# Designing a minibinder for a frog uPAR/Ly6 protein

The target is a uPAR/Ly6 domain-containing protein from the frog group Hyloidea, and the sequence shown may be just one domain. Its binding site consists mostly of strands, bordered by loops, and mixes hydrophobic side chains with many serines and threonines.

Target sequence: MGTAPLPGLLWFLSALVTPGGSLTCKVCTSSNAQFCNVSSMVCSEDHACAASYTLTNTYGAVYTMSCAPKHHCDSPGSISASNGRIRRSTTCCYTDNCTPAPPILPDDDFRPNGLTCQSCLSTNSKWCYSKRTIECSGEENACLLHTSQYYAPIRRSVAVRGCATESICSLGTQWVQFGAIKMKSKYSCVFSGTPPSRYGLVASVTAALVLVKCLHF

The binder has 70 residues and three helices.

Starting binder: DDDDDDDEDDAKIFQFIFFMQNVAENTDPDSKKLQKLFKKLLEKLKKSSPDDRLDVLVDFMKEFMKELSQ

Co-folded model of the target and the binder:
Amino acid sequence: MGTAPLPGLLWFLSALVTPGGSLTCKVCTSSNAQFCNVSSMVCSEDHACAASYTLTNTYGAVYTMSCAPKHHCDSPGSISASNGRIRRSTTCCYTDNCTPAPPILPDDDFRPNGLTCQSCLSTNSKWCYSKRTIECSGEENACLLHTSQYYAPIRRSVAVRGCATESICSLGTQWVQFGAIKMKSKYSCVFSGTPPSRYGLVASVTAALVLVKCLHF
Amino acid sequence: DDDDDDDEDDAKIFQFIFFMQNVAENTDPDSKKLQKLFKKLLEKLKKSSPDDRLDVLVDFMKEFMKELSQ
């Protein structure tokens, strides 16, 4: 015989959410891609089992297995800013507790590609601006602004500008909660000076038409 | 000179941000070991002067990488 406690009833109704065909994935974090003590978690819809490898020139590498959004799959990429560089790659698989293929990082390619971006860092703002620039290399064909907005345990914003591959730009906005930390991460890119494309002419004509309309009376 | 030192420090901070973001997005959110490490970092940062904060971050990364190797 149940009494009807007021707060419990509303929570009970929300717990009747429809179960989906959920994917179960291996989860681990290690510095060594070959040996990782795994556990499991249930993924959200539109997620895959992913292995990710991130290499920094200062701190070394981290290897993770986790659930990841499917649009993160098969997307090697890099970010360059302030003499620092990060390479990462993600591979995916799509069955319960599968082991994704080892991610292969993109090769270093330091040949200038013609794009120049601002290079800056702020630890107390959603924006940074600097006269300093970085010449982009290889496949880093976008100018990145990355913002981190921390909401807990302290409120703070961090901004980074530099060069990035399109794969980094496609990461979009992510909410992260880990222990006491709550934050939002956002990747915003500008592709000015994008390599030749049949859409480059169309984009230029479209921008000119918008400008003419803005100047019309 | 000062610009070179700032670039090196910024590179360390930049890489710290993206390294830890990759970890936080892609690790078990219930990992008590990693949560304890991050709580310790936050407490040390609260107590540190602005001049010491980069050293606190670098020292944390050494401890973190050691934990990942176990």

Every structure and binding effect described here is computed, not measured. Each step makes substitutions in the binder and is compared with the best design so far.

## Helix 1 and its neighboring helices

What follows from changing lysine 12 to leucine, isoleucine 17 to valine and glutamine 35 to leucine? The combination is predicted to be deleterious and is dropped. Leu12 keeps the backbone hydrogen bond to target Tyr59, and Leu35 still lies against target Phe178 and Gly179. The shorter Val17 only grazes target Val158, a possible cost, though no substitution is tested alone.

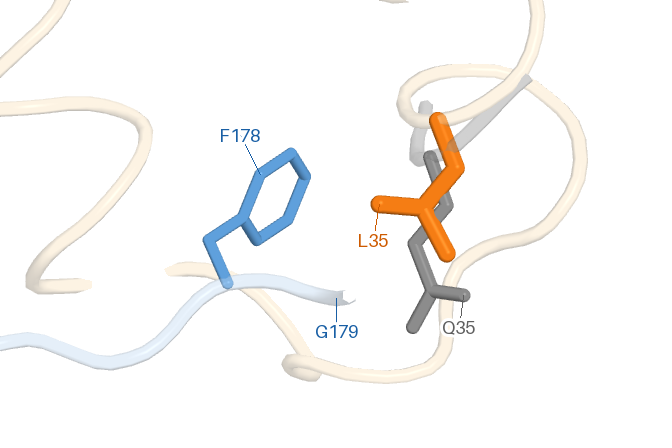
Glutamine 35 to leucine beside target Phe178 and Gly179, with the old side chain gray, the new one orange and target residues blue. The close-ups each come from a single predicted structure, whose polar contacts are dashed; a bond that most other predictions lack is treated as absent in the text.

How does asparagine 22 to aspartate, in helix 1, fare? It is predicted to be neutral, so asparagine stays. Aspartate keeps the hydrogen bond to target Thr54 and adds a salt bridge to target Arg88, but packs less against Thr54. The cost of stripping water from a charged group may cancel the gain.

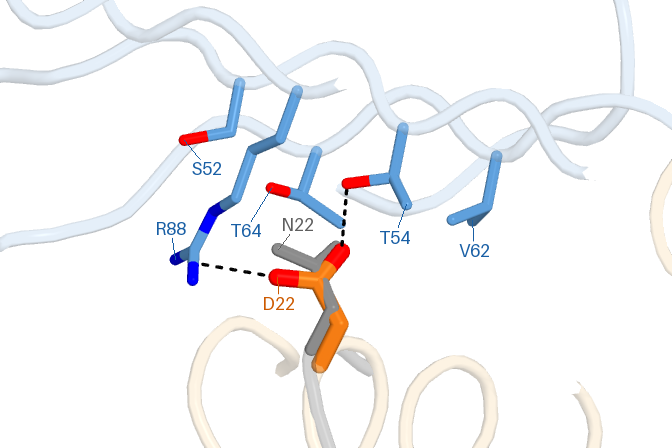
Asparagine 22 to aspartate, with target Thr54 and Arg88.

What about phenylalanine 14 to histidine with methionine 61 to glutamate? Predicted affinity decreases sharply, and the pair is discarded. Phe14 had nestled among target Ile79, Ala81, Ile86 and Val160, while Met61 rested on target Tyr59. The variant has no reliably modelled binding position, but both substitutions put polar groups where hydrophobic ones had packed, which plausibly hurts.

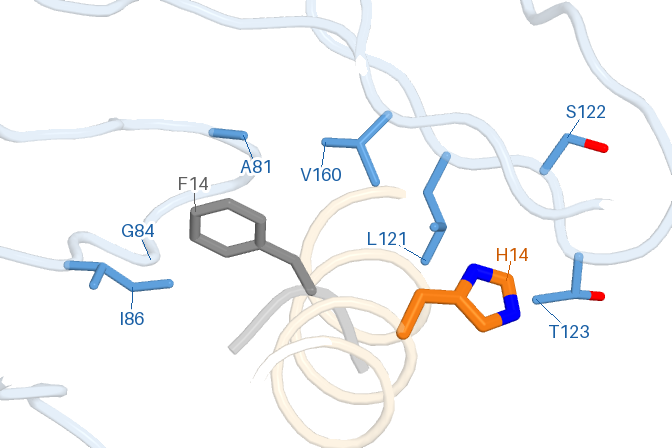
Phenylalanine 14 to histidine, overlaid on the earlier design's pose, near target Ala81, Ile86 and Val160.

What happens with phenylalanine 19 to isoleucine and arginine 53 to glutamate? Together they are predicted to be beneficial, and both are carried forward. Ile19 keeps contact with target Thr56 and trades Ala61 and Val62 for Tyr59. In helix 3, Arg53 had sat near the like-charged target Arg156, whereas Glu53 forms a salt bridge with it. Relieving that repulsion may help, although its share cannot be separated.

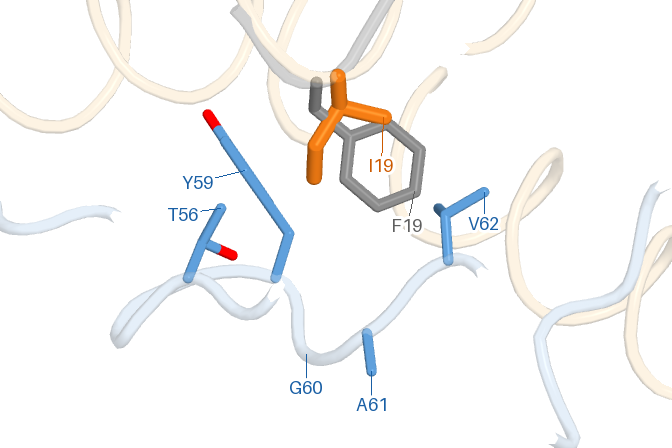
Phenylalanine 19 to isoleucine, with target Thr56, Tyr59, Ala61 and Val62.

Does methionine 65 to lysine, in helix 3, make a difference? Predicted affinity is essentially unchanged, and methionine stays. Lysine leaves target Val62, lies against target Ser31 and hydrogen bonds to the backbone of target Tyr59 and Ala61. Polar contacts seem to replace a hydrophobic one at about equal value.

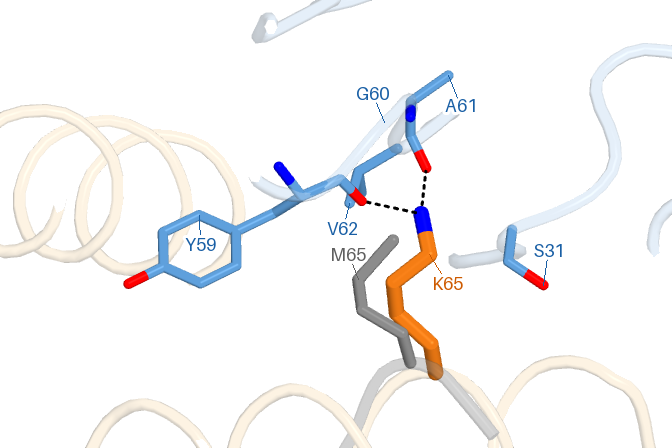
Methionine 65 to lysine, with target Ser31, Tyr59, Ala61 and Val62.

How does the binder respond to alanine 11 to tyrosine, proline 29 to threonine and phenylalanine 38 to valine? The set is computed to be strongly unfavorable and is not kept. Tyr11 spreads from target Asn83 onto Ala81, Gly84 and Leu121, but binder Phe18 and Gln21 lose target His146, suggesting that the bulky ring displaces helix 1. Position 29 loses its faint contacts, and Val38 offers target Phe178 and Ile181 a smaller side chain. Any of the three could contribute.

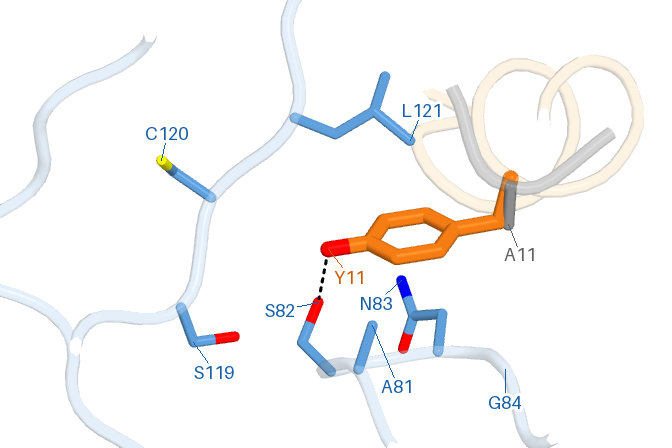
Alanine 11 to tyrosine, with the old binder overlaid on the new pose, near target Ala81, Asn83, Gly84 and Leu121.

## Along helix 1 and into the following loop

What does asparagine 22 to histidine do? Predicted affinity increases, and histidine joins the best design so far. Asparagine had only a hydrogen bond to target Thr54. Histidine keeps it, adds one to Thr64, and packs across target Ser52, Tyr53 and Val62 as well. A polar ring probably suits this hydroxyl-rich strand surface because it covers more than asparagine or aspartate while still hydrogen bonding.

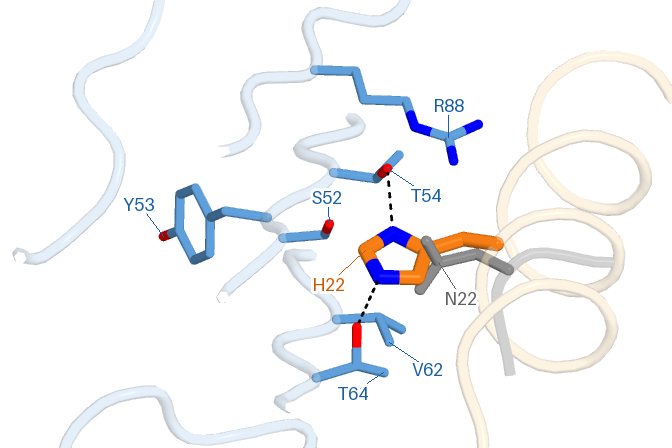
Asparagine 22 to histidine, with target Ser52, Tyr53, Thr54, Val62 and Thr64.

What is the effect of glutamine 35 to glycine with glutamate 53 to glutamine? The pair is predicted to be neutral and is left behind. Gly35 gives up most of the contact with target Phe178 and Gly179, and Gln53 loses the salt bridge to target Arg156 and a hydrogen bond to Thr123. A new backbone hydrogen bond from binder Pro29 to target Gly179 may compensate. The salt bridge itself appears dispensable.

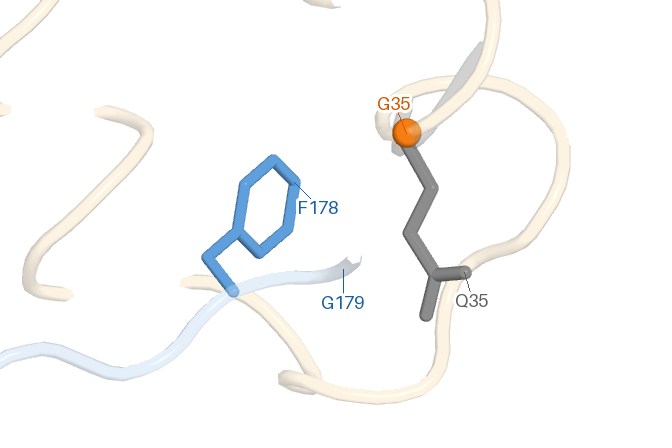
Glutamine 35 to glycine, with target Phe178 and Gly179.

And phenylalanine 14 to tryptophan, alanine 24 to leucine and serine 31 to aspartate? This trio is computed to be favorable, and all three are carried forward. Trp14 keeps most of phenylalanine's packing and adds a hydrogen bond to the backbone of target Ser82. Leu24 reaches target Phe178, where alanine had only brushed Val176 and Met183. Asp31 scarcely meets the target, so the two larger side chains are likelier contributors, though neither is isolated.

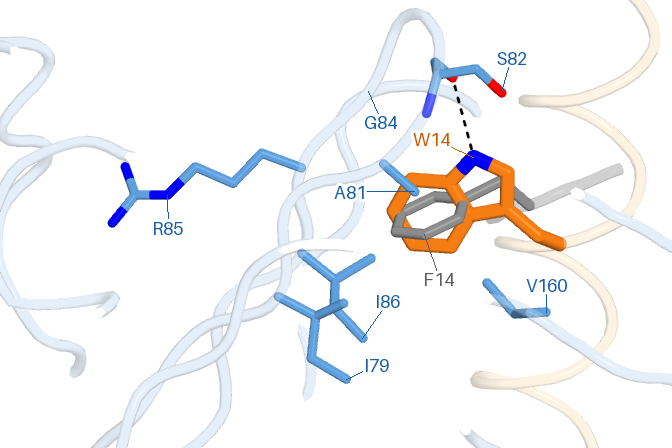
Phenylalanine 14 to tryptophan, with target Ala81, Ser82, Ile86 and Val160.

What comes of glutamate 25 to lysine, late in helix 1? It is predicted to be strongly deleterious, so glutamate stays. Lysine still touches target Gln174 and adds Val176, but loses the hydrogen bond to target Ser185. Farther away, binder Trp14 loses its bond to target Ser82, and binder Phe18 leaves target His146 and Val160. The substitution seems to unsettle the seating of the helix.

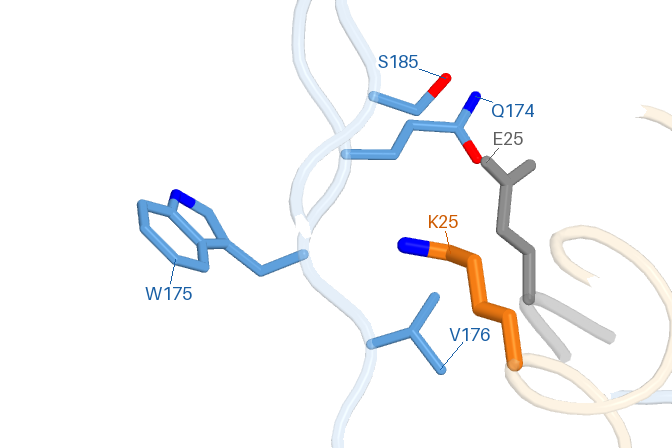
Glutamate 25 to lysine, with target Gln174, Val176 and Ser185.

## The rim and the center of the site

Do aspartate 7 to leucine and lysine 46 to aspartate change the picture? Their predicted effect is neutral, and neither is kept. Leu7 replaces a salt bridge to target Arg132 with packing against the same residue. Asp46 touches target Ile154, where lysine had no lasting partner. These peripheral positions appear tolerant, unless their effects cancel.

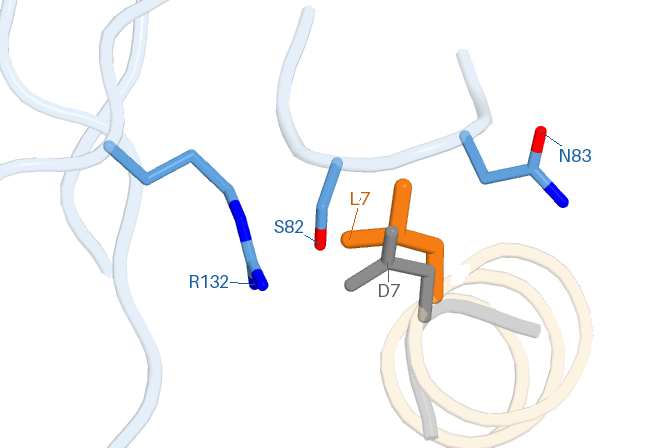
Aspartate 7 to leucine, with target Asn83 and Arg132.

What results from histidine 22 to phenylalanine, proline 29 to tyrosine and aspartate 31 to isoleucine? Predicted affinity decreases greatly, and the set is rejected. Phe22 cannot form histidine's hydrogen bonds to target Thr54 and Thr64, and touches only Thr54 and Arg88. Tyr29 loses proline's packing on target Met41 and the backbone bond to Gly179. Ile31 gains contact with target Phe178, but binder Thr27 and Gln35 lose it. Either ring substitution could account for the decline.

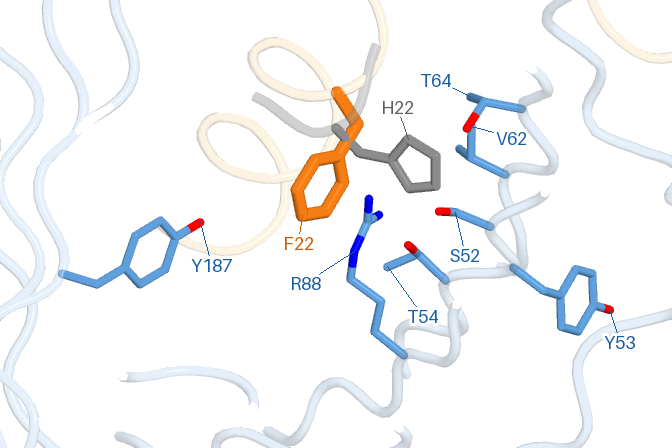
Histidine 22 to phenylalanine, with target Thr54, Thr64 and Arg88.

How do lysine 12 to glutamate, glutamate 25 to alanine and glutamate 53 to tyrosine fare together? They are computed to be highly unfavorable and are dropped. The original residues engaged target Tyr59, Ser185 and Arg156, respectively, and the variant cannot be placed with confidence. Removing Glu25 is a reasonable suspect given the earlier lysine result, but the other substitutions may matter too.

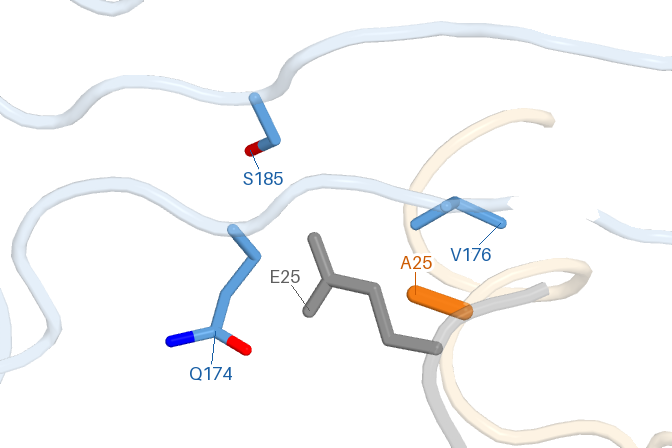
Glutamate 25 to alanine, overlaid on the earlier design's pose, with target Gln174, Val176 and Ser185.

What about lysine 12 to tryptophan with phenylalanine 38 to isoleucine? This pair is predicted to be severely deleterious and is set aside. Lys12 had a backbone hydrogen bond to target Tyr59, and Phe38 in helix 2 lay against target Phe178 and Ile181. With no trustworthy model of the new complex, crowding by tryptophan and loss of aromatic packing remain guesses.

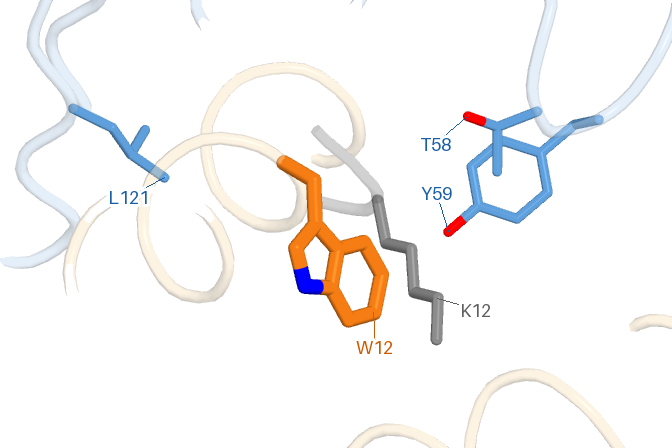
Lysine 12 to tryptophan, overlaid on the earlier design's pose, with target Thr58, Tyr59 and Leu121.

Does aspartate 10 to glutamate, early in helix 1, matter? Predicted affinity holds about steady, and aspartate stays. The longer side chain keeps contact with target Leu121 and adds a hydrogen bond to Ser82 and a salt bridge to Arg132. Such bonds may earn little where water competes for them.

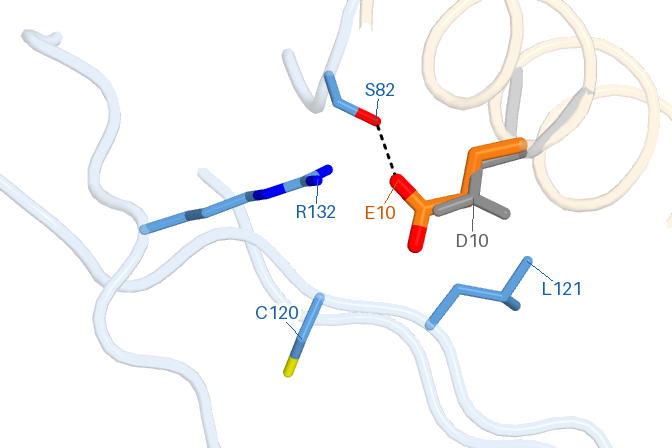
Aspartate 10 to glutamate, with target Ser82, Leu121 and Arg132.

What follows from leucine 24 to tyrosine, asparagine 26 to histidine and aspartate 28 to asparagine? The combination is predicted to be neutral and is not adopted. Tyr24 hydrogen bonds to target Tyr150 and extends from Phe178 onto Val176, Ile181 and Met183. His26 adds hydrogen bonds to target Ser52 and His72, and Asn28 settles against target Met41. Binder Glu25 loses its bond to target Ser185, which may offset these gains, though that loss evidently need not be ruinous.

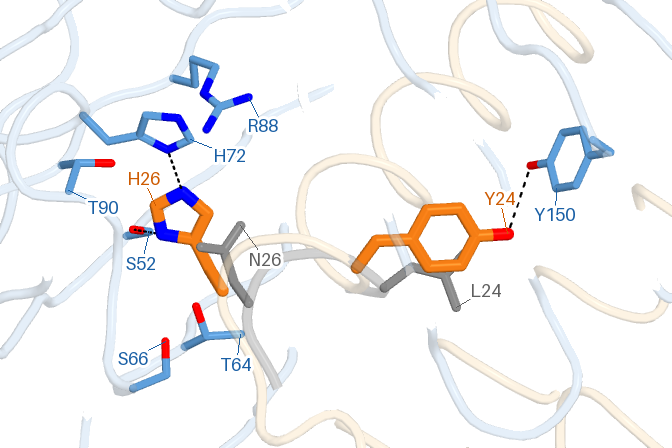
Asparagine 26 to histidine and leucine 24 to tyrosine, with target Ser52, Ser66, His72 and Tyr150.

## What the target asks of a binder

The best design overall carries Trp14, Ile19, His22, Leu24, Asp31 and Glu53. Its predicted affinity is far higher than at the start, and its interface is modelled with confidence.

Final binder: DDDDDDDEDDAKIWQFIFIMQHVLENTDPDDKKLQKLFKKLLEKLKKSSPDDELDVLVDFMKEFMKELSQ

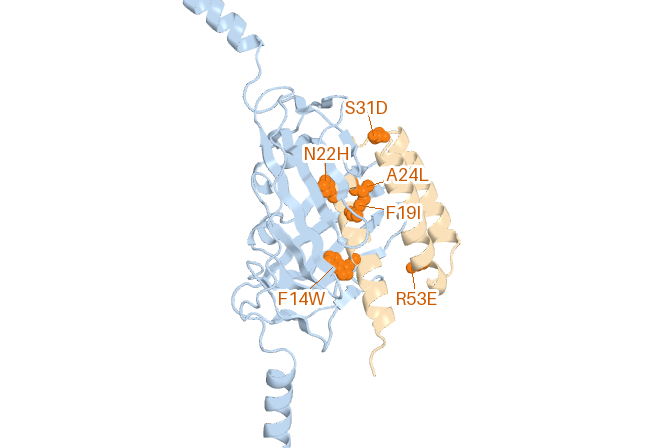
The final complex, with the target pale blue, the binder pale orange and the side chains that differ from the start as orange spheres.

The predictions favor an interface carried by helix 1. Its large aromatics, Trp14 and Phe18, cover the hydrophobic surface around target Ile86 and Val160, while Ile17 and Ile19 pack against target Val158 and Tyr59, respectively. Binder Leu24, Pro29, Leu34 and Phe38 surround target Phe178 with nonpolar groups. The clearest single preferences are for a hydrogen-bonding ring, histidine, at position 22 and for glutamate over lysine at position 25. At position 53, near target Arg156, glutamate or glutamine appears suitable.

The predictions argue against lysine at 25 and, less directly, against arginine at 53, polar replacements at 14 and 61, bulk at 11 and a purely hydrophobic ring at 22. They also suggest keeping Lys12, Pro29 and Phe38, although these were only changed in combinations. Extra polar contacts at binder positions 10 and 65 bring no clear predicted gain.